# Editing a nanobody against a bacterial ACT domain-containing protein

The target, a bacterial ACT domain-containing protein: MLCYIDINRIGGFFMRVEQISVLLRNEPGVLSKILGTISNGDINILGLTINETAAFGELRLIVNDTQKTRELLEKIDISHNIVKVIVVKLPDRPGELLKIASLLSDYDINIDYIYTLSSGRKFAFVVIKSWDMPATQEILLEKEIEIVSIEEILSN

The starting nanobody, numbered sequentially along its chain: EVQLVESGGGLVRAGGSLRLSCAASLRTSPDVYYGMGWFRQDPGKEREFVAAINEKGYILSYPDSVKGRFTISKDNARNAVYLQMNNLKPEDTAVYYCAVELAYRGSDEETFYWGQGTQVTVSS

Predicted structure:
């Protein structure tokens, strides 16, 4: 089945998914507090990763309700930003991530990070953040790699 | 700043055809990416995506409601986009809006520009 995307639901012709980026202070229990708050708010985490910098960690979240999650984080005084990322749908088989990495490397595009949203299906959703997101989208469209909206992620 | 000039709307009988045109006054550079396309809107409803094409001519998608009947195309020299609408049906009646979205290298901010809209009316 071809995946049809409603551009109005994703905010335009540049197909982005909202990722919440949370600054983690270097103190015990901050991650537990954040994850507990999200769980108590009845929010599903579709994917997460943590990146550590010299002074802070960064928690990266894709959730089923970004606005509600932002409101909950504001209530507990947790600094966060929205980062717009690209999510692609790839066959869940060996070498598919390498194909993406090699493609972007061939166009001299630096990948900031890449991670998967687990599905347990015959495909995988892969999150891409690069140093040139508009160019990344153009290359993916040129190579007919399927870019998906949050609505498609939620319906699978 | 982007200005959009739409044309080609009107009244047509079911089964007929119309061609919409949209010319954009936009400045291109290596740091600017754009998509151009069409939305349509019935009174009291949200705008519905119809078709879009990026600056290099790659087509984003067509919804099932228009696939096979509508074709988007682009004239790079004029920064113009066209929507060929064939085999029109009464349910295609709407105000059709041209849109341009700009994105910039290194920015998470994208900006939409909308035309004034052109009425398409398909009579039985």
């Amino acid at each position: 089945m071809l995946c049809y995307i409603d551009i109005n639901r994703i905010g335009g012709f540049f197909m982005r998914v909202e990722q919440i980026s949370v600054l983690l202070r270097n103190e015990p229990g901050v991650l537990s507090k954040i994850l507990g708050t999200i769980s108590n708010g009845d929010i599903n985490i579709l994917g997460l990763t943590i990146n550590e910098t010299a002074a802070f960690g960064e928690l990266r979240l894709i959730v089923n309700d970004t606005q509600k999650t932002r409101e909950l984080l504001e209530k507990i005084d947790i600094s966060h930003n929205i980062v717009k990322v690209i999510v692609v749908k790839l066959p869940d088989r060996p070498g598919e991530l390498l194909k993406i990495a090699s493609l972007l490397s061939d166009y001299d595009i630096n990948i900031d990070y890449i991670y998967t949203l687990s599905s347990g299906r015959k495909f995988a959703f892969v999150v891409i953040k690069s140093w040139d997101m508009p160019a990344t989208q153009e290359i993916l469209l040129e190579k007919e790699i399927e870019i998906v909206s949050i609505e498609e992620i939620l319906s699978n | 700043e982007v200005q959009l000039v739409e044309s080609g709307g009107g009244l047509v009988r079911a089964g007929g055809s119309l061609r919409l045109s949209c010319a954009a006054s936009l400045r291109t550079s290596p740091d600017v990416y754009y998509g151009m396309g069409w939305f349509r809107q019935d009174p009291g409803k949200e705008r519905e995506f119809v078709a879009a094409i990026n600056e290099k001519g790659y087509i984003l998608s067509y919804p099932d409601s228009v696939k096979g009947r509508f074709t988007i195309s682009k004239d790079n020299a004029r920064n113009a986009v066209y929507l060929q609408m064939n085999n029109l049906k009464p349910e295609d009646t709407a105000v059709y809006y041209c849109a341009v979205e700009l994105a910039y290298r290194g920015s998470d901010e994208e900006t939409f520009y909308w035309g004034q809209g052109t009425q398409v009316t398909v009579s039985s």

All structures and binding outcomes here are a computer model's predictions, and none was measured.

1. The first mutant was G37->R + N54->D + A103->V. In the binder, G37 of CDR1 grazed target F13, N54 of CDR2 lay at the edge of target E138 and L141, and A103 of CDR3 rested against target F14 and P134. The combination was predicted to be deleterious. The model could not place the mutant reliably. Larger side chains may have crowded the interface, or the new aspartate may have repelled E138, but the effects could not be separated.

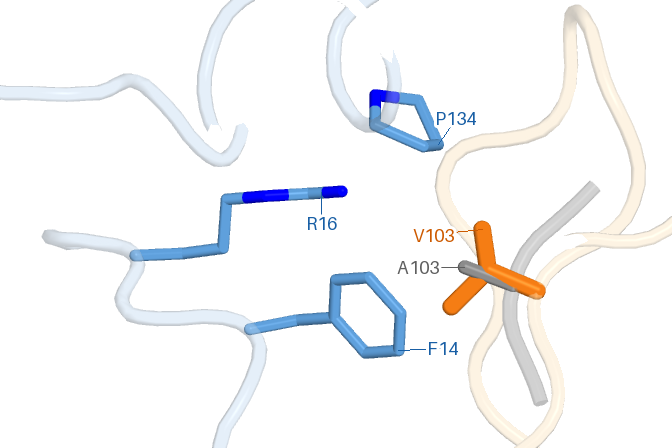
Binder edit A103->V near target F14, R16 and P134, with the old side chain gray, the new one orange and target residues blue. These views use one predicted model apiece and draw its polar contacts as dashes; some don't hold up in repeat predictions, and the text doesn't count them.

2. Y33->F removed the hydroxyl from a CDR1 tyrosine that contacted target F14, P134, A135 and E138 and hydrogen-bonded to target D132. This mutant was less likely to bind, by the model, and its position on the target was uncertain. Because phenylalanine keeps the ring, the result suggested that the hydroxyl's bond to D132 mattered.

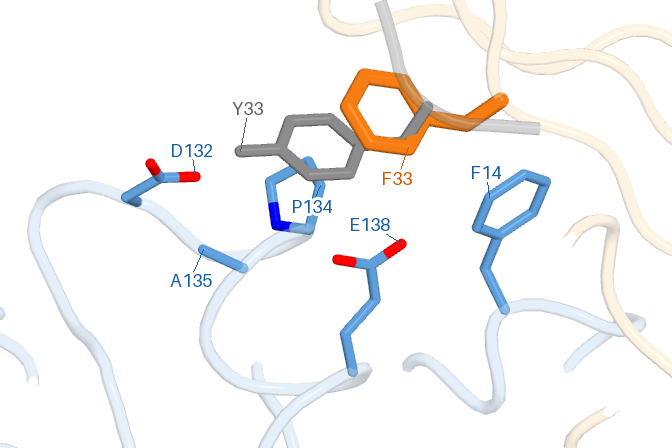
Binder edit Y33->F with target F14, D132, P134, A135 and E138.

3. In CDR3, D108->Y replaced an aspartate that formed a salt bridge with K129, on a target strand. The edit was expected to reduce affinity. No dependable complex emerged, plausibly because a bulky, neutral ring could not supply the charge that paired with the lysine.

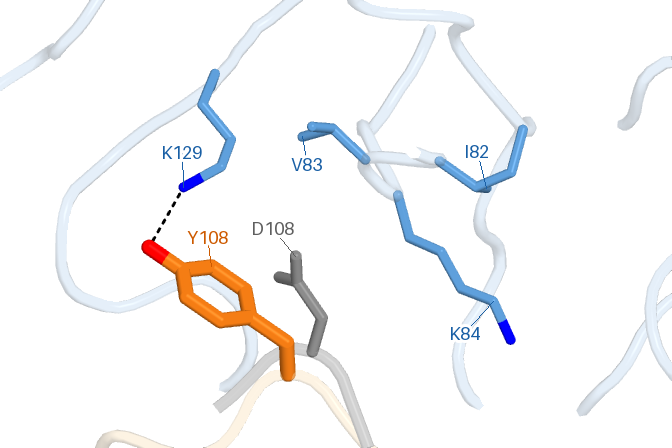
Binder edit D108->Y beside target I82, V83, K84 and K129.

4. Y33->L + D108->L + F112->L put leucine at the binder's contacts with target D132 and K129, and in place of a CDR3 ring that lay against target G12 and F13. The model judged the set deleterious and found no convincing arrangement for it. Leucine can form neither Y33's hydrogen bond nor D108's salt bridge, which could explain the result without any contribution from position 112.

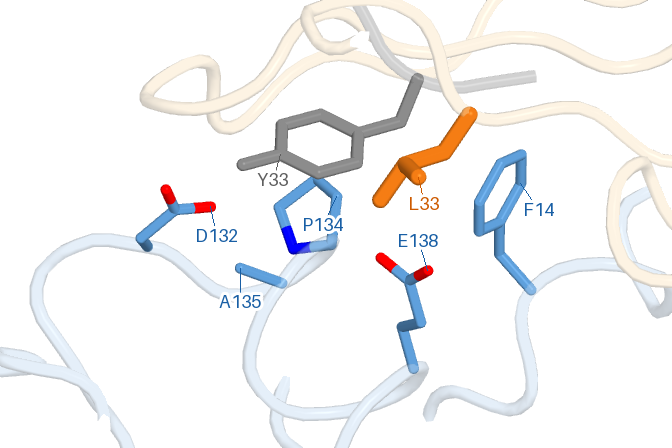
Binder edit Y33->L among target F14, D132, P134, A135 and E138.

5. E110->W changed a CDR3 glutamate that touched target F14 and made salt bridges with target R16 and K84. Affinity was expected to fall. The binding geometry was unresolved, so the cause remained open, though the large, rigid indole may have fitted poorly among these side chains.

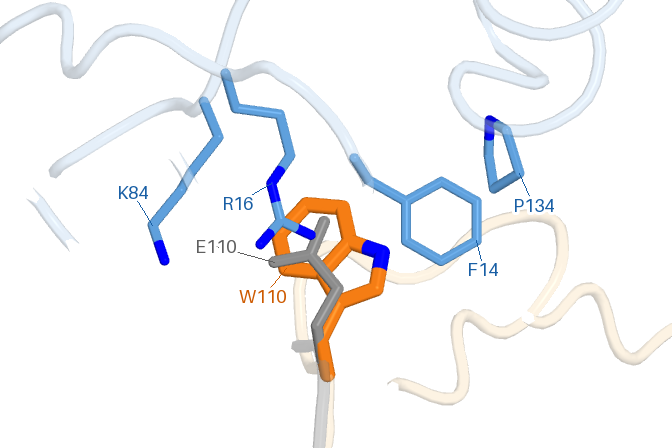
Binder edit E110->W near target F14, R16, K84 and P134.

6. M36->Q + Y58->W + F112->Y altered all three binder CDRs. M36 had only brushed target F13, Y58 had packed against and hydrogen-bonded to target E142, and F112 had contacted target G12 and F13. By the model, the mutant was less likely to bind, and it could not be positioned with confidence. Losing the Y58 hydroxyl was one possible cause, but no edit was tested alone.

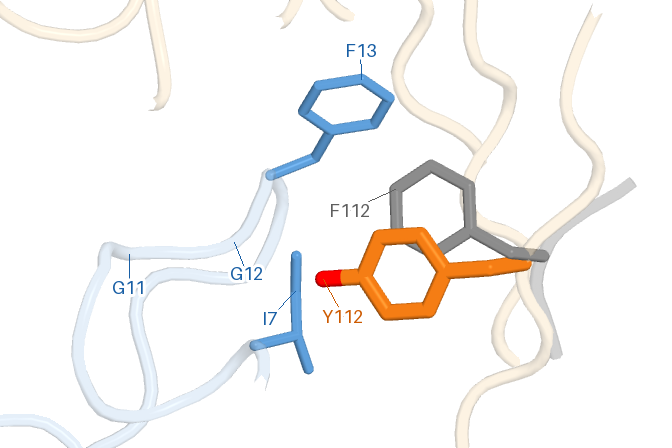
Binder edit F112->Y beside target I7, G11, G12 and F13.

7. A103->P changed the small CDR3 residue that nestled against target F14 and P134. The prediction was deleterious, with no trustworthy structure to inspect. Proline adds bulk and restricts the backbone. Together with the earlier valine mutant, this hinted that the site had little room for more than a methyl group.

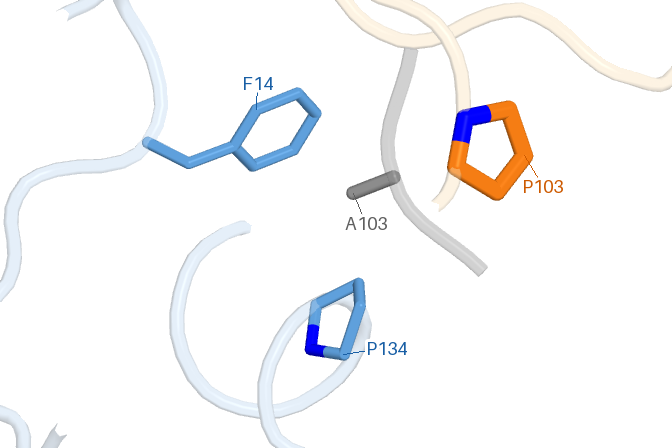
Binder edit A103->P, overlaid on the earlier design's pose, with target F14 and P134.

8. Next came Y33->G + L60->F + D108->I. Binder Y33 and D108 had made polar contacts with target D132 and K129, while L60 of CDR2 had lain against target F13 and M15. These edits were expected to reduce affinity, and the model settled on no reliable complex. Stripping away the tyrosine and the acid probably sufficed, so little could be learned about phenylalanine at 60.

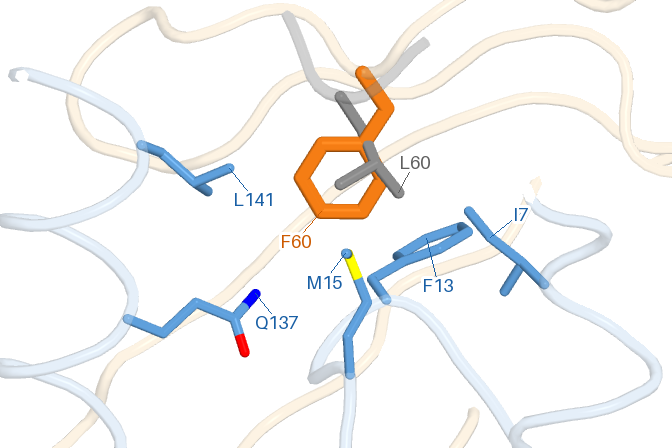
Binder edit L60->F, overlaid on the earlier design's pose, with target I7, F13, M15, Q137 and L141.

9. Y33->P replaced the binder tyrosine that reached between target F14 and the helix beginning at P134. The edit was predicted to be deleterious, and the mutant's placement was doubtful. Proline presumably could neither cover that surface nor reach target D132, and it may also have reshaped CDR1.

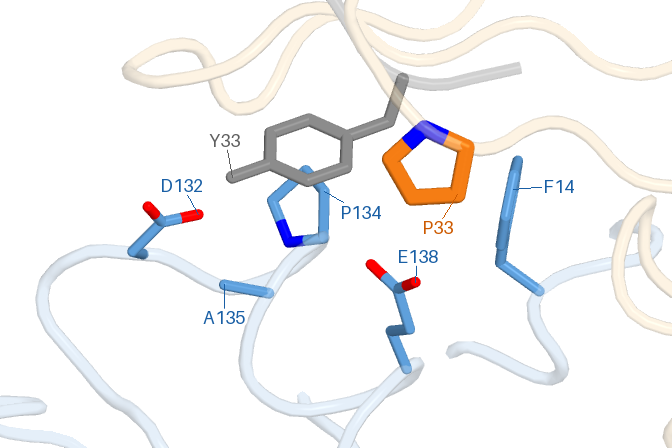
Binder edit Y33->P with target F14, D132, P134, A135 and E138.

10. I59->T put a smaller, polar side chain at a CDR2 position with no consistent target contact. It was predicted to be strongly beneficial, and the mutant became the best design so far. The threonine only skimmed target L141. Elsewhere, binder D108 gained a hydrogen bond to the backbone of target K84, while the salt bridges from binder K56 to target E138 and from binder E110 to target K84 disappeared. These contacts did not readily explain so large a gain, which may have come indirectly through the loop's conformation.

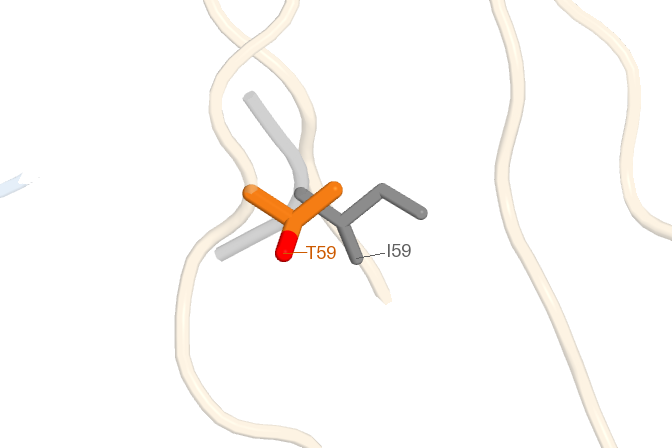
Binder edit I59->T, with no target residue close enough to be drawn.

11. On the T59 background, Y33->R exchanged the tyrosine that touched target F14, D132, P134, A135 and E138. The mutant was far less likely to bind, by the model. Arginine kept contact with F14 and P134 and formed a salt bridge with E138, but no longer packed against D132 or A135, and the hydrogen bond to D132 was gone. Binder E101 gained contact with target G12, while binder D108 lost its bond to the target K84 backbone. A new charge pair apparently could not replace the ring and hydroxyl together.

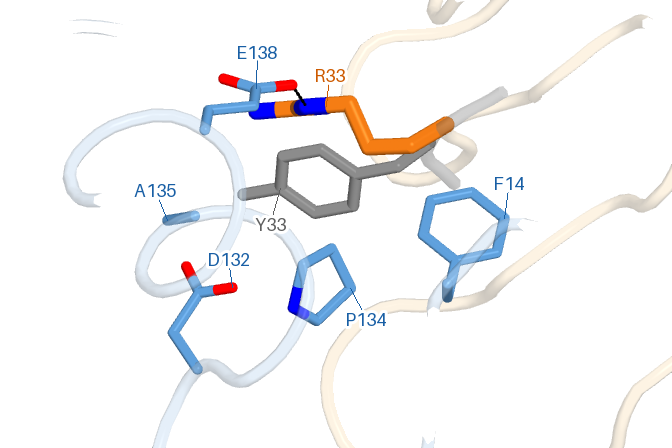
Binder edit Y33->R among target F14, D132, P134, A135 and E138.

12. E110->M replaced a binder glutamate that by now made only glancing contact with target F14, R16 and K84. The edit was expected to enhance affinity and joined T59 in the best design so far. Methionine packed against F14 and R16. A slender, flexible, nonpolar chain probably suited this space better than a poorly paired acid or a bulky tryptophan, although tryptophan had been tried on a different background.

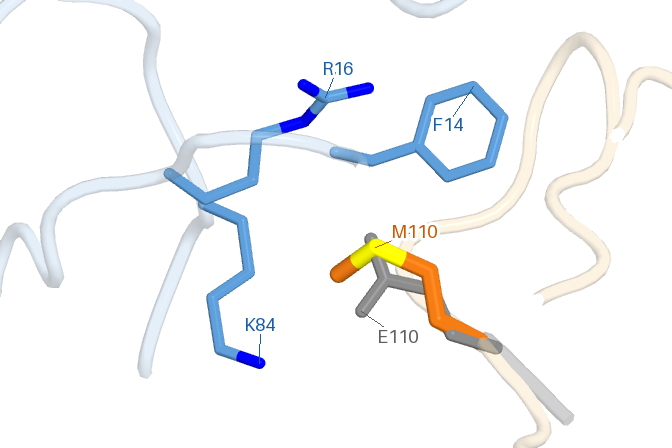
Binder edit E110->M beside target F14, R16 and K84.

13. D108->Q changed the binder aspartate that packed against target K84, hydrogen-bonded to its backbone and paired with target K129. A large drop in affinity was expected, and the model gave no credible complex. Glutamine is polar but longer and uncharged. As with tyrosine, leucine and isoleucine here, the missing negative charge was a likely cause.

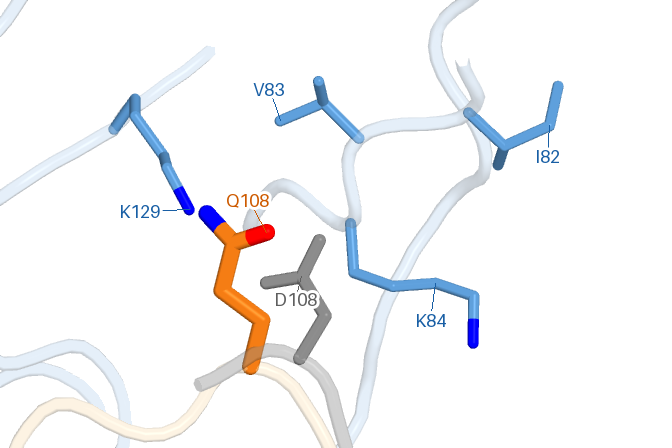
Binder edit D108->Q, overlaid on the earlier design's pose, with target I82, V83, K84 and K129.

14. In G35->R + A52->S + R105->D, the original binder residues had different roles. G35 of CDR1 lightly touched target F13 and F14, A52 of CDR2 sat against F13, and R105 of CDR3 formed a salt bridge with target D132. The set was predicted to be strongly deleterious. Both R35 and S52 contacted F13, and R35 and binder N54 gained polar contacts with target E138. However, D105 put a negative charge beside D132, and binder Y33 lost its hold on that residue. Disruption around D132 was the likeliest explanation, though no edit was isolated.

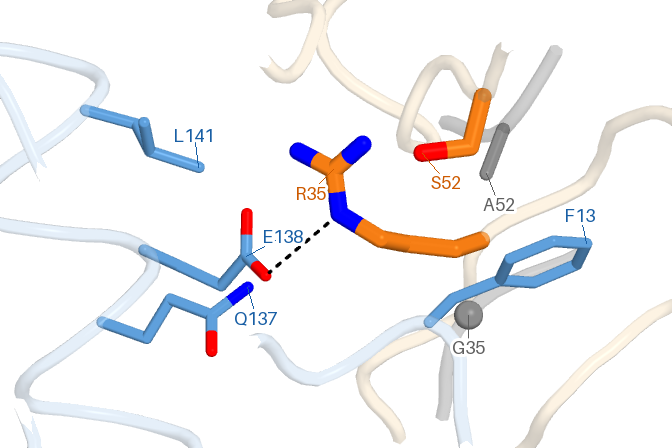
Binder edits G35->R and A52->S near target F13, Q137, E138 and L141.

15. G35->A + G106->R + F112->R changed two binder glycines and a ring. G35 grazed target F13 and F14, G106 of CDR3 grazed target W131, and F112 lay against target G12 and F13. The mutant was more likely to bind, by the model, and became the best design so far. A35 packed against both phenylalanines, while R106 remained on the fringe of W131. R112 reached target I7 and I10 and hydrogen-bonded to the backbone of target G11. The added methyl and the longer reach may each have helped, but the credit belonged to the set.

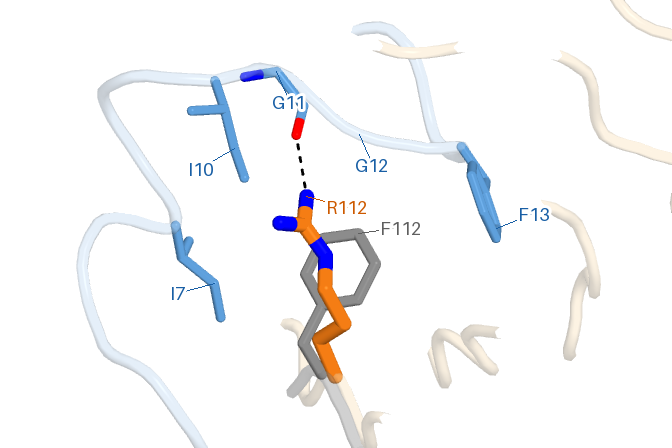
Binder edit F112->R with target I7, I10, G11, G12 and F13.

16. L102->G removed a CDR3 side chain that scarcely met target F14. Affinity was expected to fall sharply, and the mutant could not be placed reliably. So faint a contact did not explain the loss. Leucine may have supported the loop carrying binder E101 and A103, which glycine would leave more flexible.

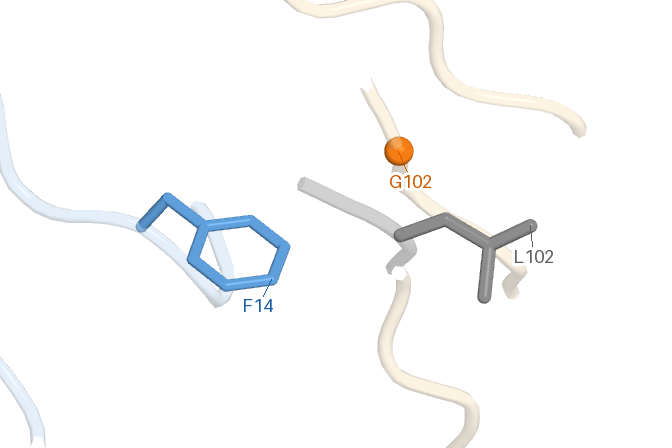
Binder edit L102->G near target F14.

The best design overall was mutant 15, carrying G35->A + I59->T + G106->R + M110 in place of E110 + F112->R. It had a confidently modelled interface and was predicted to be far more likely to bind than the starting nanobody.

Its sequence: EVQLVESGGGLVRAGGSLRLSCAASLRTSPDVYYAMGWFRQDPGKEREFVAAINEKGYTLSYPDSVKGRFTISKDNARNAVYLQMNNLKPEDTAVYYCAVELAYRRSDEMTRYWGQGTQVTVSS

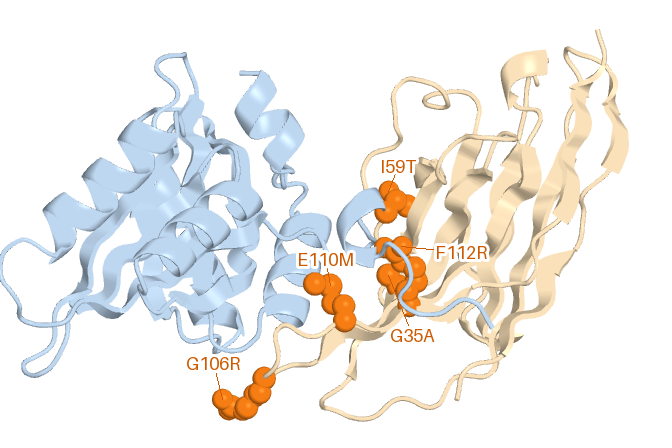
The final complex, with the target pale blue, the binder pale orange and the side chains that differ from the start as orange spheres.

The predictions favored a binder that enclosed the target's F13 and F14 loop in mostly nonpolar packing. Binder A35, F39, F49, A52, L60 and A99 surrounded F13, and E101 hydrogen-bonded to its backbone. Against F14, the model preferred a small alanine at 103 and a flexible methionine at 110. Around this core, it favored tyrosine at 33 for both packing and a hydrogen bond to target D132, and aspartate at 108 for target K84 and K129. Arginine at 105 complemented D132, and arginine at 112 reached target I7, I10 and G11, though neither was tested alone. Threonine at 59 and leucine at 102 were preferred despite little direct contact.

The predictions argued against replacing binder Y33, neutralizing D108, enlarging A103, or putting tryptophan at 110 or glycine at 102, and more tentatively against placing an acid beside target D132. New salt bridges to target E138 did not rescue mutants that had lost the hydrogen bond to D132.